# Substitutions in a nanobody against a Streptomyces anti-sigma factor antagonist

The target is an anti-sigma factor antagonist from Streptomyces: MSTSRFMIESVGADRVLVLRGELDIEAGPWLACAAEDAVEQGWDRLVLDCRQVSFCDSSGLNTLLRLRAVTSRAGVPLVLADPPRSMRHVLRITETDRVLTLTDTLEEALGRRPEEASDSPEPGA

The starting binder is a nanobody of 126 residues: EVQLVESGGGLVQPGGSLRLSCAASGRTSSIEIMAWYRQAPGKGRELVAGIASGGDIIYADSVKGRFTISRDNAKNTLYLQMNSLRPEDTAVYYCAAREKDPDAGGQPRRSGFDYWGQGTLVTVSS

Numbering runs sequentially along each chain and follows no antibody scheme. Every structure and binding effect described here is a computational prediction, with no measurement behind it.

The site combines a target strand, F6 to E9, and the loop residues S4 and R5 before it with a helical surface. That surface is hydrophobic around P29, W30 and C33, with E26 at one end and the acidic E36, D37 and E40 at the other. The nanobody starts with CDR2 along the strand, CDR1 over target P29 and W30, and CDR3 against target C33 and E36. Each design makes one substitution in the baseline, meaning the best design so far.

## Design 1: S111Y

Per the model, S111Y probably impairs recognition of the target. S111, in CDR3, only grazes target E40, and with tyrosine there the nanobody cannot be placed reliably. The ring may be too bulky for this spot. The starting sequence remains the baseline.

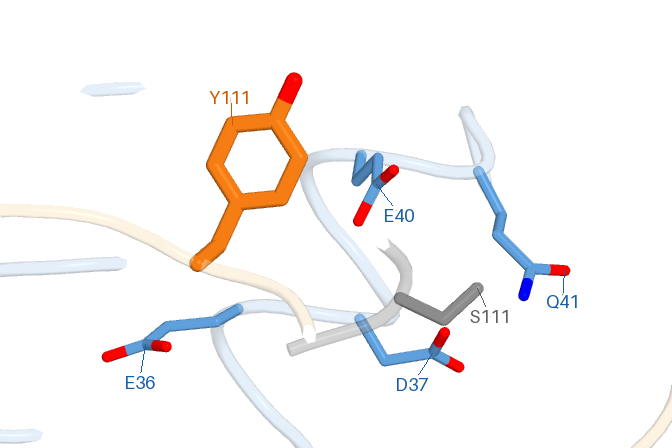
S111Y laid onto the earlier pose near target E36, D37, E40 and Q41, with the old side chain gray, the new one orange and target residues blue. Here and below, any dashes link polar atoms that lie close in one sampled model; a bond that most other predictions lack is treated as absent in the text.

## Design 2: R109T

Against the baseline, the R109T variant loses on predicted affinity. R109 in CDR3 makes only marginal contact with target E36, yet the threonine variant has no dependable binding mode. I suspect that a positive charge near the acidic patch helps even without close contact. R109 stays.

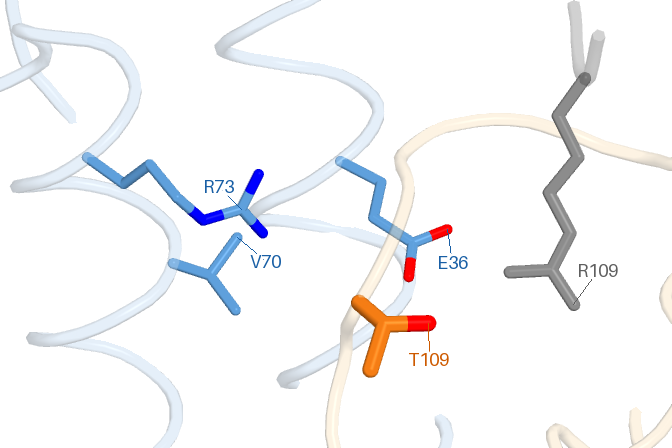
R109T laid onto the earlier pose, with target E36, V70 and R73.

## Design 3: I33L

The thing to know about I33L is that it strengthens the modelled interaction. In CDR1, isoleucine rests against target P29 and W30; leucine keeps both and also reaches C33. Moving the branch one carbon outward seems to suit this hydrophobic patch. Elsewhere, binder F113 gains contact with target W30 as binder A52 loses it, and binder I57 forms a backbone hydrogen bond with target R5. I33L is carried forward.

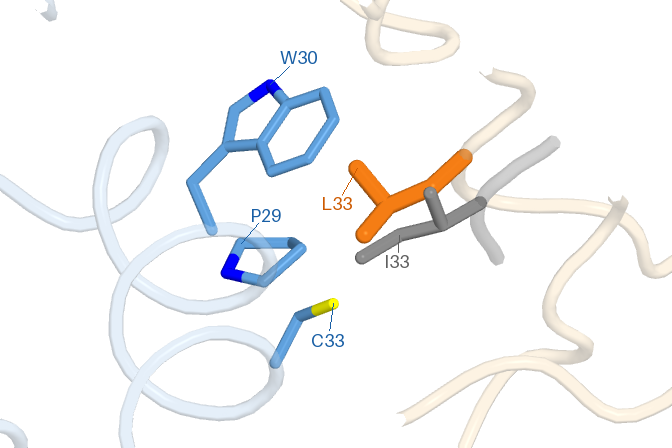
I33L with target P29, W30 and C33.

## Design 4: L33Y

According to the structural model, L33Y sharply decreases binding. Leucine covers target P29, W30 and C33, whereas tyrosine yields no trustworthy complex. A rigid ring with a polar tip is probably more than this patch can accommodate. L33 is kept.

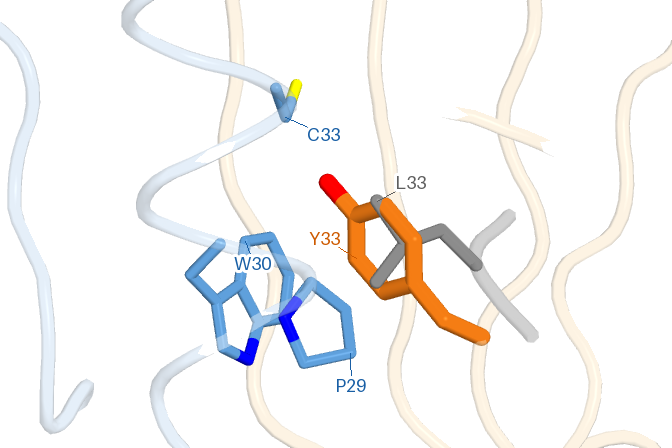
L33Y with target P29, W30 and C33.

## Design 5: A52V

The prediction for A52V is a probable impairment, and a large one. A52 in CDR2 just brushes target W30, and the valine variant has no well-defined placement. Two extra methyl groups may crowd the tryptophan or the binder's own loop, so a light contact need not mean spare room. The baseline keeps alanine.

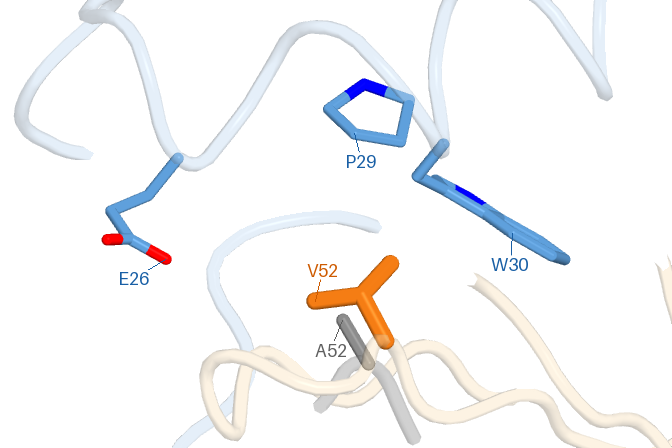
A52V with target E26, P29 and W30.

## Design 6: R109Y

What R109Y produces is much weaker predicted binding. In this baseline, binder R109 forms a salt bridge with target E36. Tyrosine cannot supply that charge, which may be why the model no longer settles on a complex. The substitution is dropped.

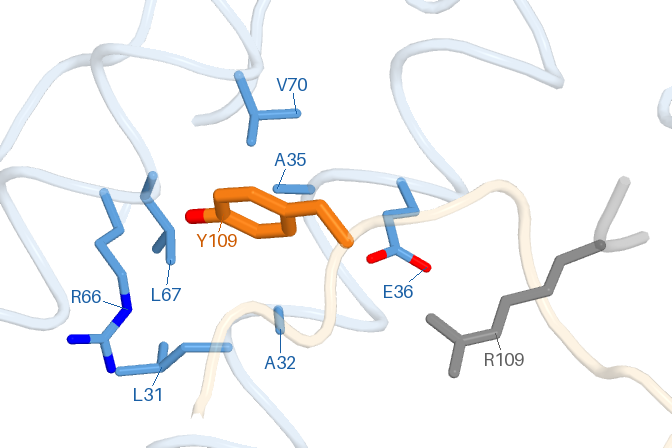
R109Y laid onto the earlier pose, with target residues including A32, E36, R66 and V70.

## Design 7: D56F

Per the model, D56F probably impairs recognition severely. D56 in CDR2 pairs with the positive charge of target R5, and with phenylalanine the docking becomes uncertain. The substitution removes a charge and adds a large nonpolar ring at once, and this design alone cannot separate the two. D56 stays.

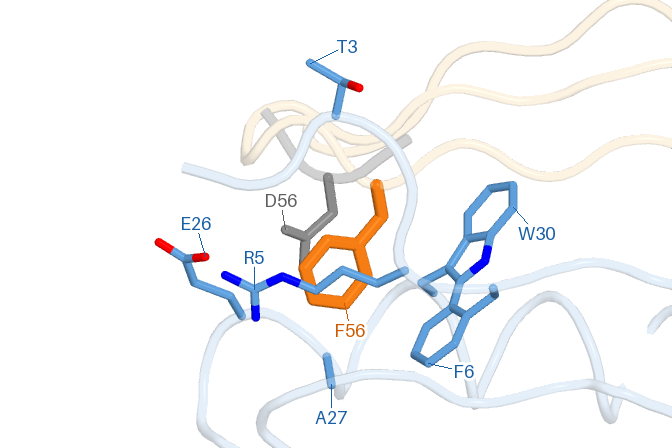
D56F with target residues including R5, F6, E26 and W30.

## Design 8: D56S

Against the baseline, the D56S variant roughly ties on predicted affinity. Serine gives up the salt bridge to target R5, but it touches target F6 and E26 and hydrogen-bonds to W30. Among other shifts, binder Y59 gains a backbone hydrogen bond with target F6, while binder R109 loses its salt bridge to target E36.

The gains and losses appear to cancel, which suggests that phenylalanine suffers from its bulk or nonpolar character more than from the missing charge. The baseline is unchanged.

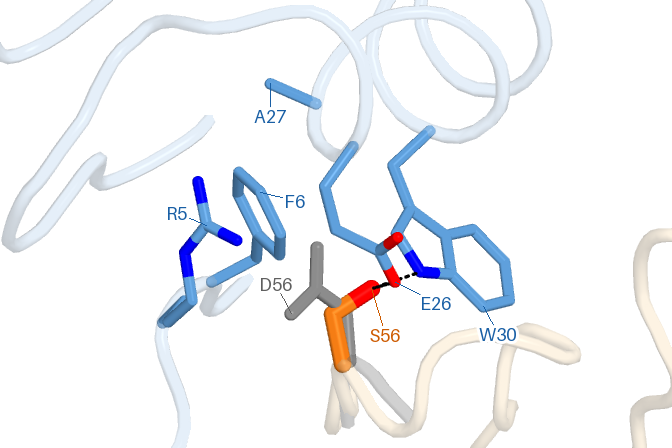
D56S with target R5, F6, E26, A27 and W30.

## Design 9: S111L

The thing to know about S111L is that it weakens the computed interaction. Binder S111 now hydrogen-bonds to target D37 and Q41, with a backbone hydrogen bond to E40. Leucine lies instead against target A32, E36 and V70, and the nanobody shifts. Binder R45 gains a salt bridge with target E40, but binder L47, I57 and Y59 lose contacts with target I8, R5 and S4, respectively. The new packing apparently does not repay those losses, and serine stays.

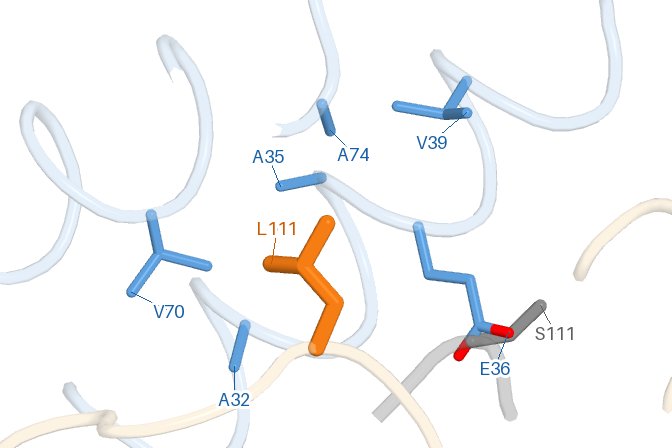
S111L with the old binder laid onto the new pose, near target residues including A32, E36 and V70.

## Design 10: L33V

According to the structural model, L33V greatly decreases binding. Leucine's contacts with target P29, W30 and C33 give way to a complex too uncertain to interpret. Valine is shorter and, like isoleucine, branches next to the backbone. With tyrosine also faring poorly, I infer that the position needs leucine's reach without aromatic bulk. L33 remains.

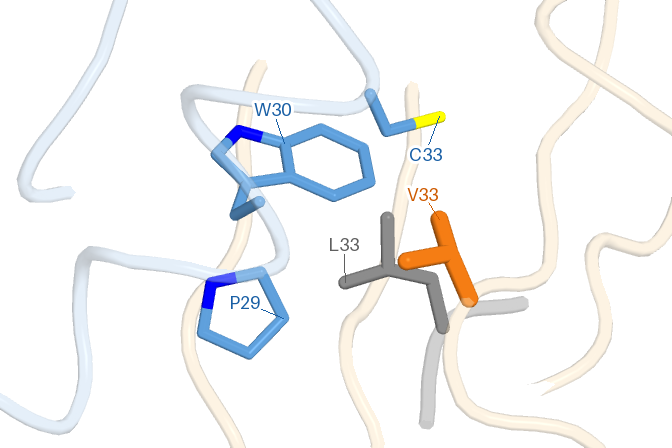
L33V with target P29, W30 and C33.

## Design 11: G112R

The prediction for G112R is a probable improvement. Glycine in CDR3 only skims target C33, E36 and E40. Arginine lies along target E36 and D37 and forms salt bridges with D37 and E40, so charge complementarity is the likely benefit.

Other contacts adjust too. Binder D56 packs against target R5, and binder I57 trades a backbone hydrogen bond to target S4 for one to F6. Binder L33 and L47 lose their packing against target C33 and I8, respectively. G112R joins I33L in the baseline.

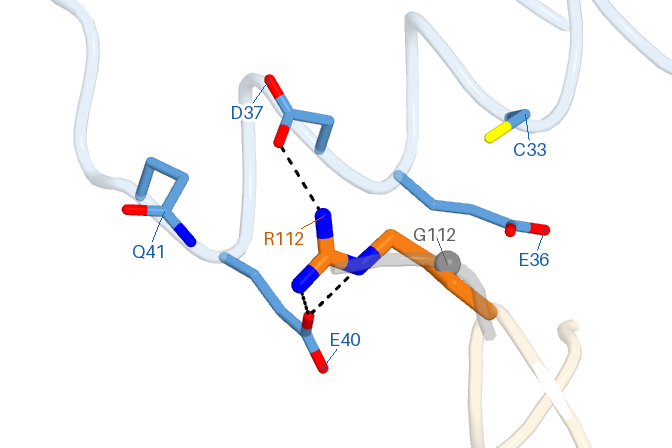
G112R with target C33, E36, D37, E40 and Q41.

## Design 12: D56S

What D56S produces on this baseline is weaker predicted binding. Aspartate now sits against target R5 and F6, with a salt bridge to R5 and a backbone hydrogen bond to W30. Serine manages only a hydrogen bond to the backbone of target E26. The same substitution is neutral in design 8, so its cost depends on the background, perhaps because aspartate does more once R112 is present. D56 is retained.

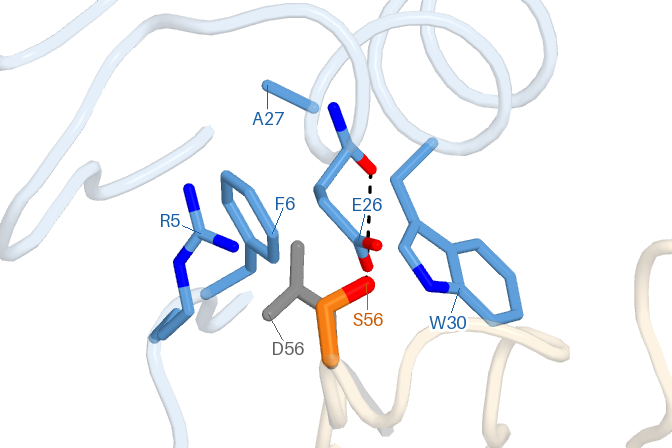
D56S with target R5, F6, E26, A27 and W30.

## Design 13: I58A

Per the model, I58A probably does severe harm to recognition. I58 in CDR2 touches target F6, M7, I8 and W30, linking the strand and helix halves of the site. Alanine gives no credible docking, presumably because a methyl group cannot fill that hydrophobic space. I58 stays.

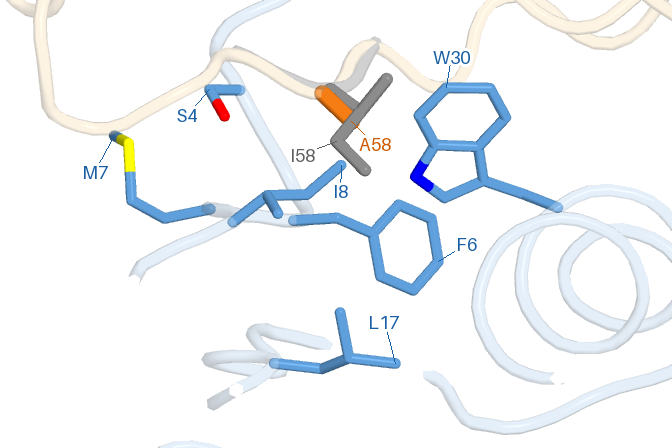
I58A with target residues including F6, M7, I8 and W30.

## Design 14: P108R

Against the baseline, the P108R variant loses on predicted affinity. P108 in CDR3 has a glancing contact with target R73, and arginine finds no consistent partner. The contacts do not explain the loss, although proline may help shape the loop. It is kept.

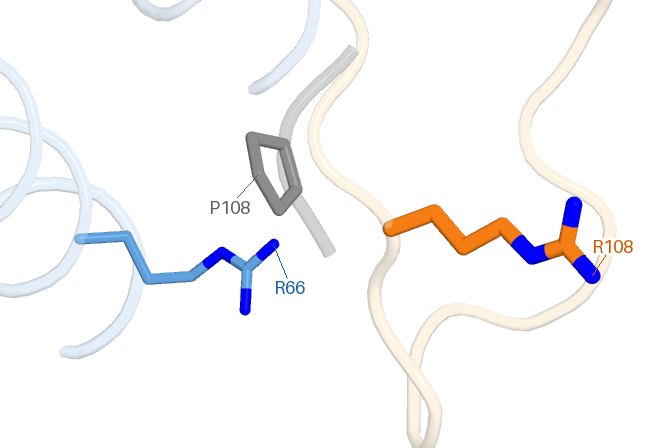
P108R with the old binder laid onto the new pose, near target R66.

## Design 15: A52M

The thing to know about A52M is that it greatly weakens the modelled interaction. Binder A52 sits at the fringe of target W30, and methionine leaves the binding mode unresolved. A flexible side chain fares as badly as branched valine, which points to a size limit. Alanine remains.

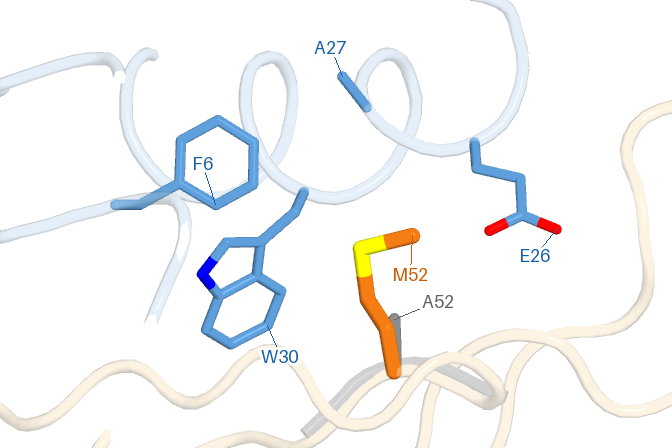
A52M with target F6, E26, A27 and W30.

## Design 16: R109L

According to the structural model, R109L decreases binding by a wide margin. Binder R109 here rests against target E36, and the leucine variant cannot be positioned with confidence. Threonine, tyrosine and leucine all lose, so a long, positive side chain seems to matter whether or not a salt bridge is modelled. R109 stays.

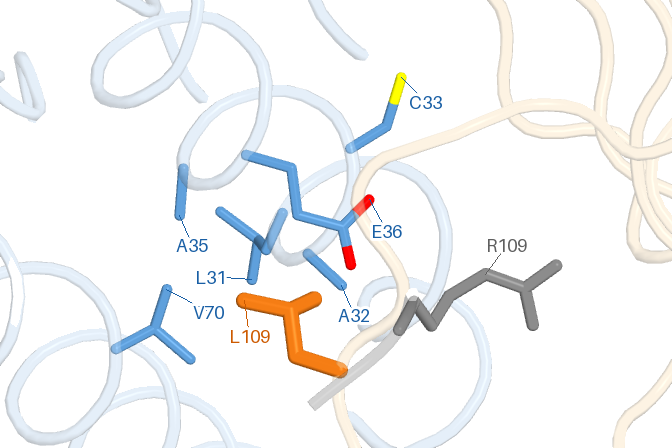
R109L laid onto the earlier pose, with target residues including A32, C33, E36 and V70.

## Design 17: M34I

The prediction for M34I is a probable improvement. M34 in CDR1 scarcely reaches target W30, and isoleucine makes no persistent target contact, but binder A52 regains its packing against W30. Direct contacts at position 34 do not account for the result; isoleucine may act within the nanobody by adjusting how the loops sit. M34I enters the baseline.

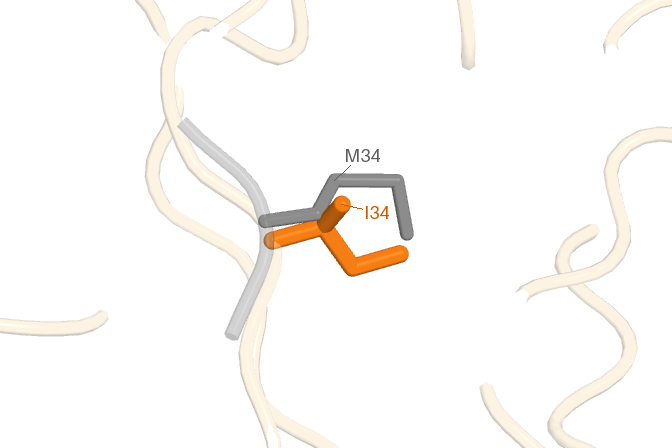
M34I, with no target residue close enough to be drawn.

## Design 18: G54K

What G54K produces is essentially unaltered predicted binding. Glycine in CDR2 hardly meets target E26, whereas lysine lies against it and forms a salt bridge. Binder A52, however, loses its packing against target W30. That loss, or the cost of ordering and desolvating a lysine, may offset the new ion pair. G54 is kept.

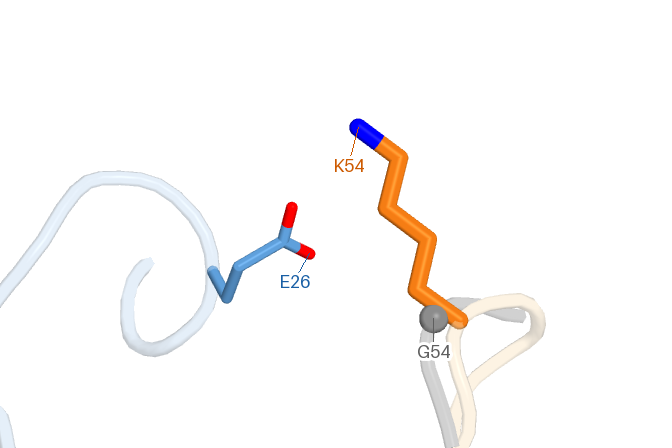
G54K with target E26.

## The best design and what this target wants

The best design carries I33L, M34I and G112R, and is predicted to bind far better than the start: EVQLVESGGGLVQPGGSLRLSCAASGRTSSIELIAWYRQAPGKGRELVAGIASGGDIIYADSVKGRFTISRDNAKNTLYLQMNSLRPEDTAVYYCAAREKDPDAGGQPRRSRFDYWGQGTLVTVSS

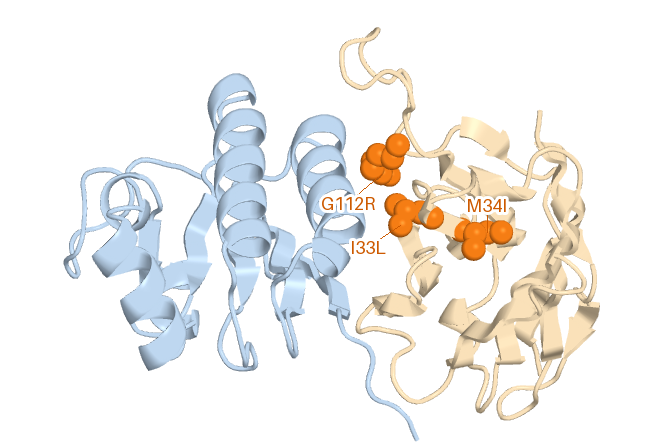
The whole final complex, with the target pale blue, the binder pale orange and the side chains that differ from the start as orange spheres.

The final complex is modelled with confidence. Along the target's S4 to E9 segment, the predictions favor backbone pairing, supplied by binder I57, Y59 and D61. They also favor a substantial hydrophobic side chain at binder position 58, where isoleucine spans target F6, I8 and W30, and aspartate at position 56 facing target R5.

Around target P29, W30 and C33, they favor closely fitted nonpolar residues. Binder L33 touches all three in the final complex, with F113 alongside and a small alanine at position 52. Isoleucine is preferred to methionine at binder position 34, apparently for indirect reasons.

At the acidic patch, they favor arginine: binder R98 pairs with target E36, R112 pairs with target D37 and E40, and binder R109 is worth keeping despite its variable contacts. Placement matters, since added positive charge brings no predicted gain at binder position 54 and a loss at 108.

On the binder, the predictions argue against enlarging A52, trimming I58, shortening L33, putting an aromatic ring at 33 or 56, removing the charge at 109, or exchanging the small, polar S111 for something bulky.